An arginine on a β-strand, next to a helix studded with alanines, marks the site considered here. The target is an actinomycete protein resembling coenzyme F420-dependent N5,N10-methylenetetrahydromethanopterin reductase, and the binder is a 125-residue nanobody. All structures and binding outcomes described here come from computation, and none has been measured.

The target sequence is: MVSGVSSPKKIAAAARELVDLAAEYGRPTPGITVSVSPGLGDLPTSLLDAQVRSLTEYGMTEDEARQALVTGSSAQAAERFAELAEAGATRIIGMPFTEDRFRQSELLAEAARLVT

The starting nanobody is: QVQLVETGGGLVQAGGSLRLSCAASGRTISDYSIAWFRQAPGTEREFVALIYSGGNTNYADSVKGRFVISRDNDKNMAYLQMNSLKSEDTAIYYCGALDPFTILGVFEPEYFDYWGQGTQVTVSS

Computed backbone of the complex, before any changes:
Amino acid sequence: MVSGVSSPKKIAAAARELVDLAAEYGRPTPGITVSVSPGLGDLPTSLLDAQVRSLTEYGMTEDEARQALVTGSSAQAAERFAELAEAGATRIIGMPFTEDRFRQSELLAEAARLVT
Amino acid sequence: QVQLVETGGGLVQAGGSLRLSCAASGRTISDYSIAWFRQAPGTEREFVALIYSGGNTNYADSVKGRFVISRDNDKNMAYLQMNSLKSEDTAIYYCGALDPFTILGVFEPEYFDYWGQGTQVTVSS
Repeated sequence: MVSGVSSPKKIAAAARELVDLAAEYGRPTPGITVSVSPGLGDLPTSLLDAQVRSLTEYGMTEDEARQALVTGSSAQAAERFAELAEAGATRIIGMPFTEDRFRQSELLAEAARLVT
Repeated sequence: QVQLVETGGGLVQAGGSLRLSCAASGRTISDYSIAWFRQAPGTEREFVALIYSGGNTNYADSVKGRFVISRDNDKNMAYLQMNSLKSEDTAIYYCGALDPFTILGVFEPEYFDYWGQGTQVTVSS
């Protein structure tokens, strides 16, 4: 299991490398886990900007932080997740950055249903 | 550490019903998504049903409309009600606990943190 960044290009590169490495050692190709920072629904821009700042203070560039954010409707989140899955992600994880975690769990479950 | 124990399996005639239980100890299941998987001899463990920590559910197409997953967080239990059973439902049924922040990959058994020992369900025709 390999954690990657939320960039589809980096995910695809990691997937190719894992296929080659697994073949070299005669082992099944491991999955690719991608971490995201989800906050779905109608959220104030100030909350979104605060999360970007928090991630950059942790050491991400602003571009990396914005790529890690998954926001908007369940349908918009599903499009993002489908993009990551098409690039090679086999698992997507992420703790919501908002306080309403039961609601976020519902919205994220709906997004996941739309991808499959 | 979470320990999971399945009960309720047995022999039943086609068309009949069974209710499986998954009892958890060590930690509350309210912190987990819970799924049932099944495995027939010579096959891989296959997804049956999932109930997210927030209560939303998902079902394999082969069981949709016949099986109902539920949870009782106060009792630290999850359940699988199986109705209109068919011979192809014969398998060992396992409950599994999944990190609640898993968004995709929920159908992949290798991503589950804890498993019970399984309970046999045999459907006679």

Residues are numbered sequentially along each chain, without an antibody numbering scheme. The binder's CDR3 runs along the target strand bearing that arginine, Arg91, while CDR2 faces the helix around the target's Ala109. Each mutant is built from and compared with the best design so far, called the reference.

The first mutant, S53N, alters a CDR2 serine with no lasting target contact. After S53N, the predicted affinity is about the same. The longer asparagine forms a hydrogen bond to the target's Ser105, but such a bond may do little more than replace one to water. The reference is unchanged.

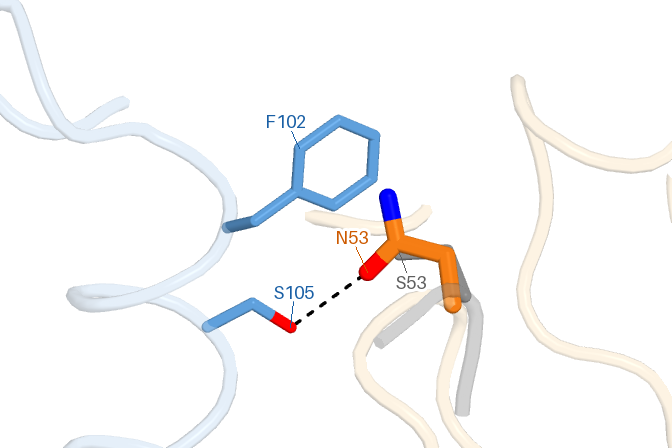
S53N is shown beside the target's Phe102 and Ser105, with the old side chain gray, the new one orange and target residues blue. Only one of the repeated predictions is pictured each time, with dashes for its possible hydrogen bonds; the description keeps to bonds found in a majority of the models.

T102I replaces a CDR3 threonine that rests against the target's Arg91. Following this replacement, the binder is predicted to bind far more weakly. No reliable pose emerges, so contacts cannot explain the loss. Both residues are β-branched, which suggests that threonine's hydroxyl or smaller size matters here.

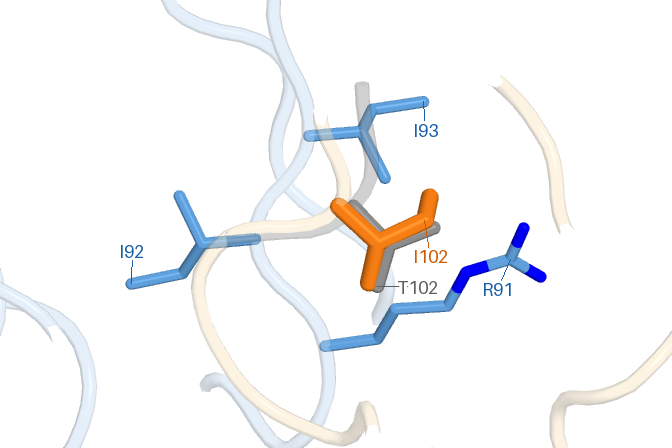
T102I is shown with the target's Arg91, Ile92 and Ile93.

In T57L/G105L, the CDR2 threonine has a backbone hydrogen bond to the target's Arg113, and the CDR3 glycine only grazes the target's Thr90 and Arg91. The modelled grip of this mutant tightens, and it becomes the reference. Leu57 makes no steady contact, whereas Leu105 settles among the target's Ala85, Ala89, Thr90, Ile92 and Val115 and forms a main-chain hydrogen bond with Thr90. The binder's Tyr52 and Asn56 also gain helix contacts, although its Phe101 loses the bond to the target's Gly94. Covering a largely nonpolar hollow is a plausible source of the gain, but neither replacement is tested alone.

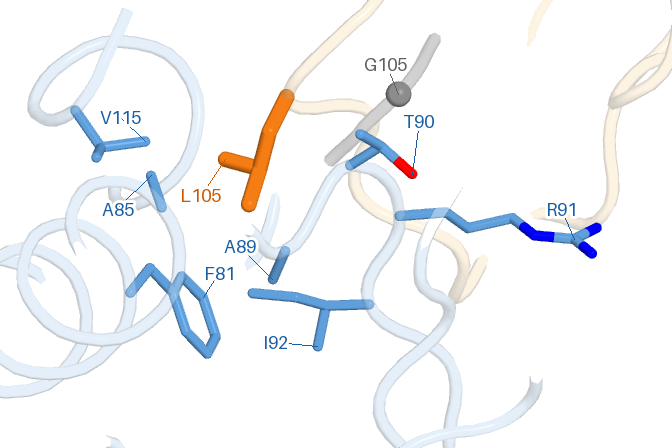
G105L is shown among target residues including Phe81, Ala85, Ala89, Thr90, Ile92 and Val115.

F101Y/Y111V changes two CDR3 aromatics. Phe101 lies against the target's Met95, Pro96, Arg101, Ser105 and Leu108, while Tyr111 contacts the target's Thr90 and Arg91 and hydrogen-bonds to the former. Set against the reference, the mutant is far inferior in predicted binding. Tyr101 gains a main-chain bond to the target's Gly94 but keeps only the Met95 and Pro96 packing, and Val111 holds Arg91 but releases Thr90. Either loss could be responsible.

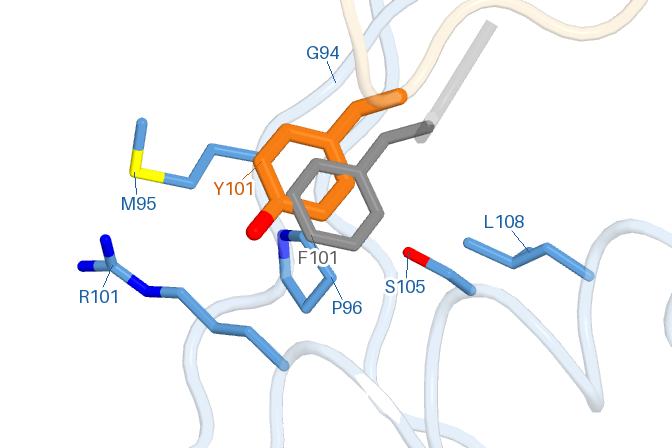
F101Y is shown with the target's Gly94, Met95, Pro96, Arg101, Ser105 and Leu108.

L105G/V106P replaces the leucine in the hollow and the adjacent valine, both of which bond through their backbones to the target's Thr90. The computed result points to a large loss in affinity, and no dependable pose is found. Glycine would empty the hollow, and proline has no amide hydrogen to donate, so either might undo the pairing.

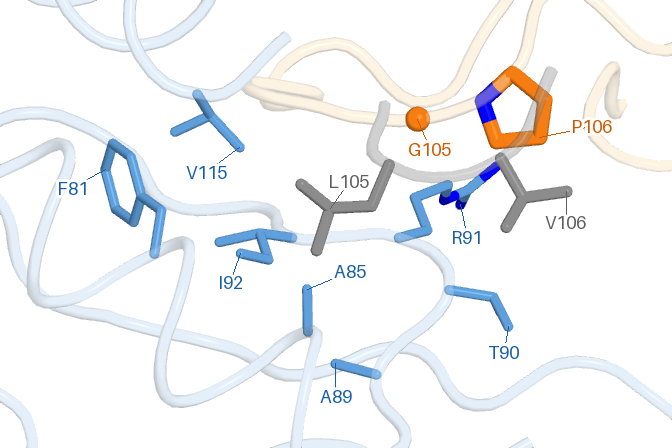
L105G/V106P is shown near the target's Ala85, Ala89, Thr90, Arg91 and Ile92.

L104S concerns a CDR3 leucine that leans on the target's Arg91. Predicted affinity for this mutant goes down sharply. Serine scarcely reaches the target, and the binder's Tyr111 loses its hydrogen bond to Thr90. A new salt bridge from the binder's Asp113 to Arg91 does not compensate. Arginine has a long aliphatic stem, and leucine probably covers it in a way that a small polar residue cannot.

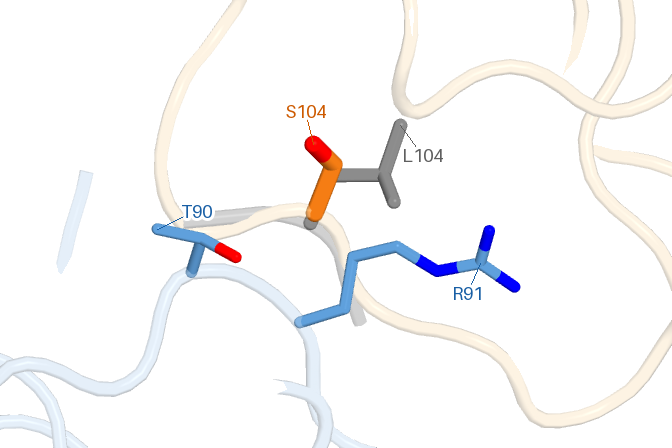
L104S is shown beside the target's Thr90 and Arg91.

Y52F/Y111T alters the CDR2 tyrosine lying on the target's Ala109 and Ala112, together with the tyrosine at the target's Thr90 and Arg91. After these replacements, the computed affinity is much lower. The complex cannot be modelled with confidence, leaving it unclear whether the missing hydroxyl at binder position 52 or the missing ring at 111 matters more.

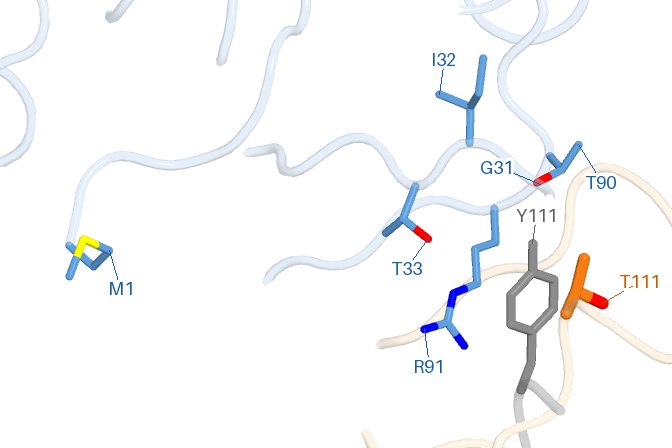
Y111T is shown near the target's Met1, Gly31, Ile32, Thr33, Thr90 and Arg91.

Y52W enlarges the ring that covers the target's Ala109 and Ala112. Following this replacement, the binder is expected to bind much more weakly. Tryptophan touches the same alanines, while the binder's Asn56 loses its packing against Ala109. The larger ring may crowd its neighbour, although so modest a shift hardly explains so large a loss.

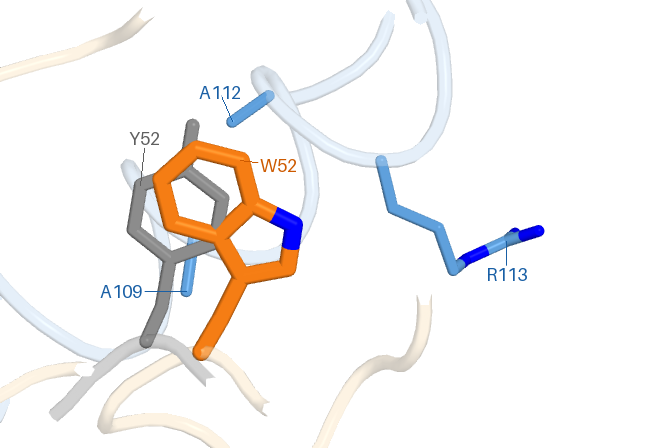
Y52W is shown against the target's Ala109, Ala112 and Arg113.

S53A returns to the CDR2 serine, which in the reference just brushes the target's Ser105. The predicted grip tightens, and this mutant becomes the reference. Alanine touches Ser105 just as lightly, and some contacts disappear, including hydrogen bonds from the binder's Asn56 and Asn58 and the packing of its Ile103 on the target's Phe81. The contacts therefore do not account for the improvement.

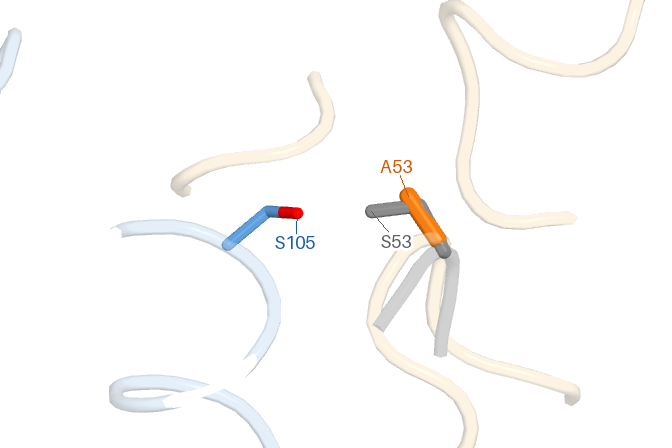
S53A is shown beside the target's Ser105.

Y52G/Y111T removes the rings that rest on the target's helical alanines and on its Thr90 and Arg91. Compared with the reference, its modelled binding is far inferior. Gly52 has no stable contact, and Thr111 still touches Thr90 but hydrogen-bonds to Arg91 instead. The binder's Asn56 and Phe101 also lose packing on the helix. A weakened hold on that helix is a reasonable explanation, though the two replacements cannot be separated.

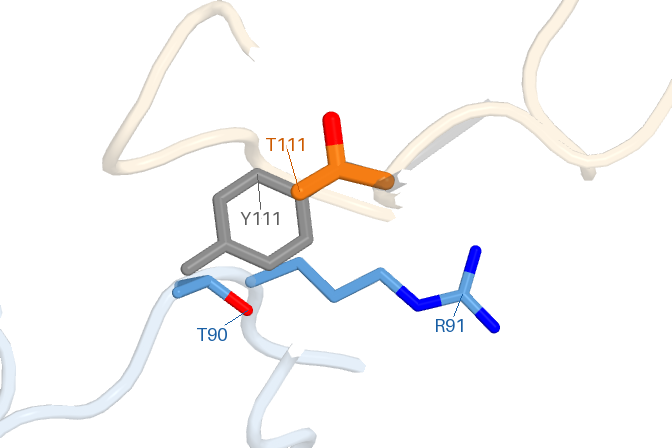
Y111T is shown beside the target's Thr90 and Arg91, with the old binder laid onto the new pose.

In I103G/Y111F, the CDR3 isoleucine pairs by its backbone with the target's Ile92 and packs against the target's Leu108 and Ala112, and the tyrosine hydrogen-bonds to the target's Thr90. The likely reading of the prediction is a large loss in affinity. No credible pose remains. Glycine would remove nonpolar bulk and loosen the paired backbone, while phenylalanine lacks the hydroxyl, and both changes could contribute.

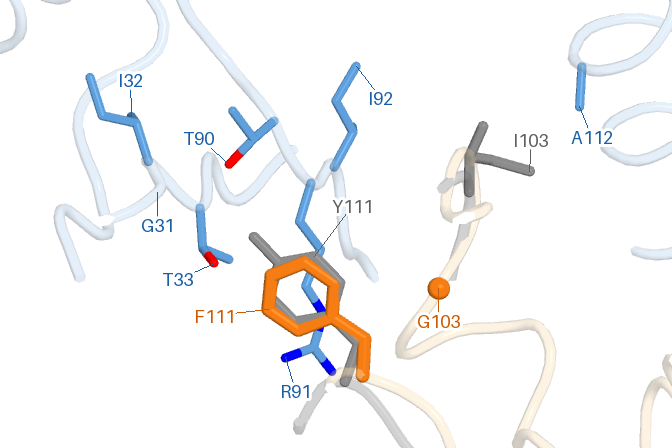
I103G/Y111F is shown with target residues including Thr33, Thr90, Arg91, Ile92 and Ala112.

L98R/L105G combines a CDR3 leucine that has no regular target contact with the one set among the target's Ala85, Ala89, Thr90 and Ile92. Predicted affinity goes down steeply, again without a trustworthy pose. Emptying the hollow may be the cause, but a new charge at binder position 98 could also disturb the loop.

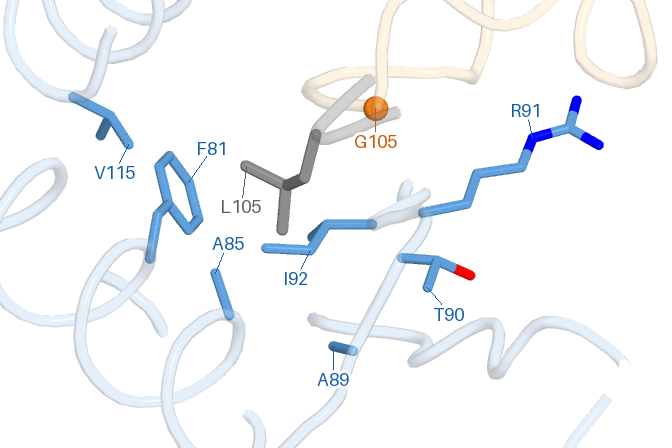
L105G is shown with the target's Phe81, Ala85, Ala89, Thr90, Arg91, Ile92 and Val115.

L105H changes only the leucine in that hollow. After L105H, the expected affinity is far lower, and the binder cannot be placed reliably. A flat, polar imidazole probably suits the surrounding alanines and isoleucine poorly. Together with the glycine mutants, this suggests a preference for aliphatic bulk.

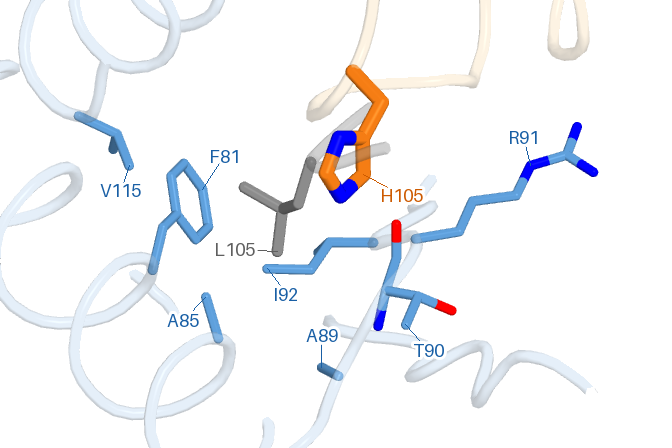
L105H is shown among target residues including Ala85, Ala89, Thr90, Ile92 and Val115.

Y111L replaces, on its own, the tyrosine that contacts the target's Thr90 and Arg91. Following this replacement, the binder is predicted to bind more weakly, though the loss is smaller than in the double mutants involving this position. Leucine packs against Arg91 and makes a backbone hydrogen bond to it, but gives up both the packing and the bond at Thr90. Tyrosine's combination of ring and hydroxyl therefore appears useful.

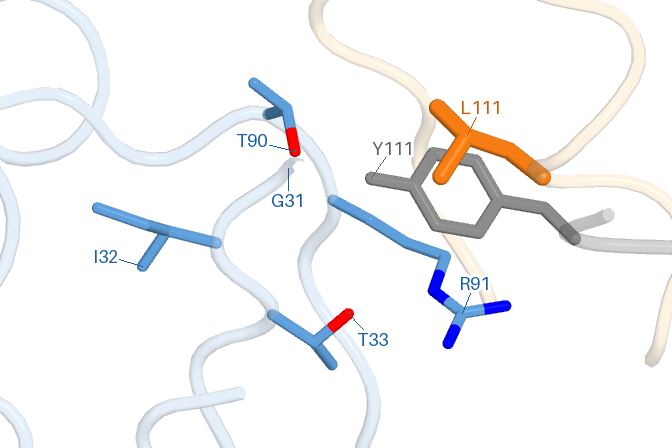
Y111L is shown with the target's Gly31, Ile32, Thr33, Thr90 and Arg91.

I34M/L104S alters a CDR1 isoleucine that makes no steady target contact and the leucine on the target's Arg91. The modelled grip loosens greatly. Met34 likewise has no steady contact, Ser104 only skims the target, and the binder's Tyr111 again loses its bond to Thr90, despite new hydrogen bonds elsewhere. Since L104S alone has a similar effect, the serine is probably sufficient to explain the loss.

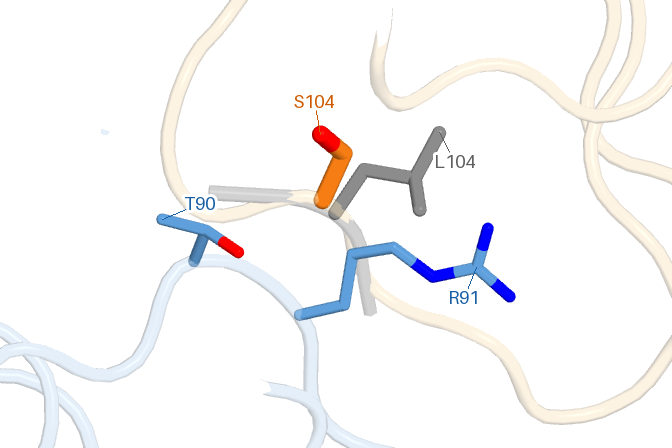
L104S is shown next to the target's Thr90 and Arg91.

The best design overall carries S53A/T57L/G105L. It is predicted to bind better than the starting nanobody, and its interface is modelled with confidence.

Its sequence is: QVQLVETGGGLVQAGGSLRLSCAASGRTISDYSIAWFRQAPGTEREFVALIYAGGNLNYADSVKGRFVISRDNDKNMAYLQMNSLKSEDTAIYYCGALDPFTILLVFEPEYFDYWGQGTQVTVSS

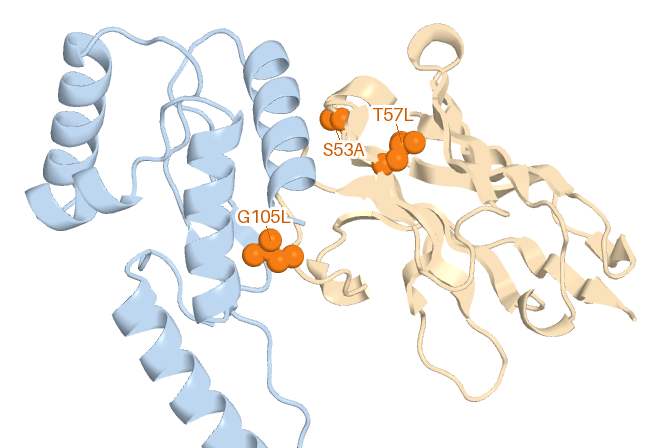
The final complex is shown with the target pale blue, the binder pale orange and the side chains that differ from the start as orange spheres.

For this target, the predictions favor a CDR3 whose backbone pairs with the target's Thr90 and Ile92 through binder positions 103, 105 and 106. Along this loop they favor leucine at 105 in the nonpolar hollow, leucine at 104 and threonine at 102 against the target's Arg91, and tyrosine at 111 to hydrogen-bond with Thr90. The binder's Phe101 and Ile103 supply nonpolar contact with the target's Leu108, and its Val106 lies on Thr90, although these three are only ever replaced in double mutants. In CDR2, the predictions favor tyrosine at 52 over the target's Ala109 and Ala112, with Asn56 alongside, and alanine at 53.

The same predictions argue against small or polar residues at binder positions 104 and 105, isoleucine at 102, tryptophan at 52 and loss of the tyrosine at 111. Glycine or proline in the paired segment is also suspect. Added hydrogen bonds and salt bridges are not enough to raise predicted affinity in these mutants, and are best not sought at the expense of nonpolar packing.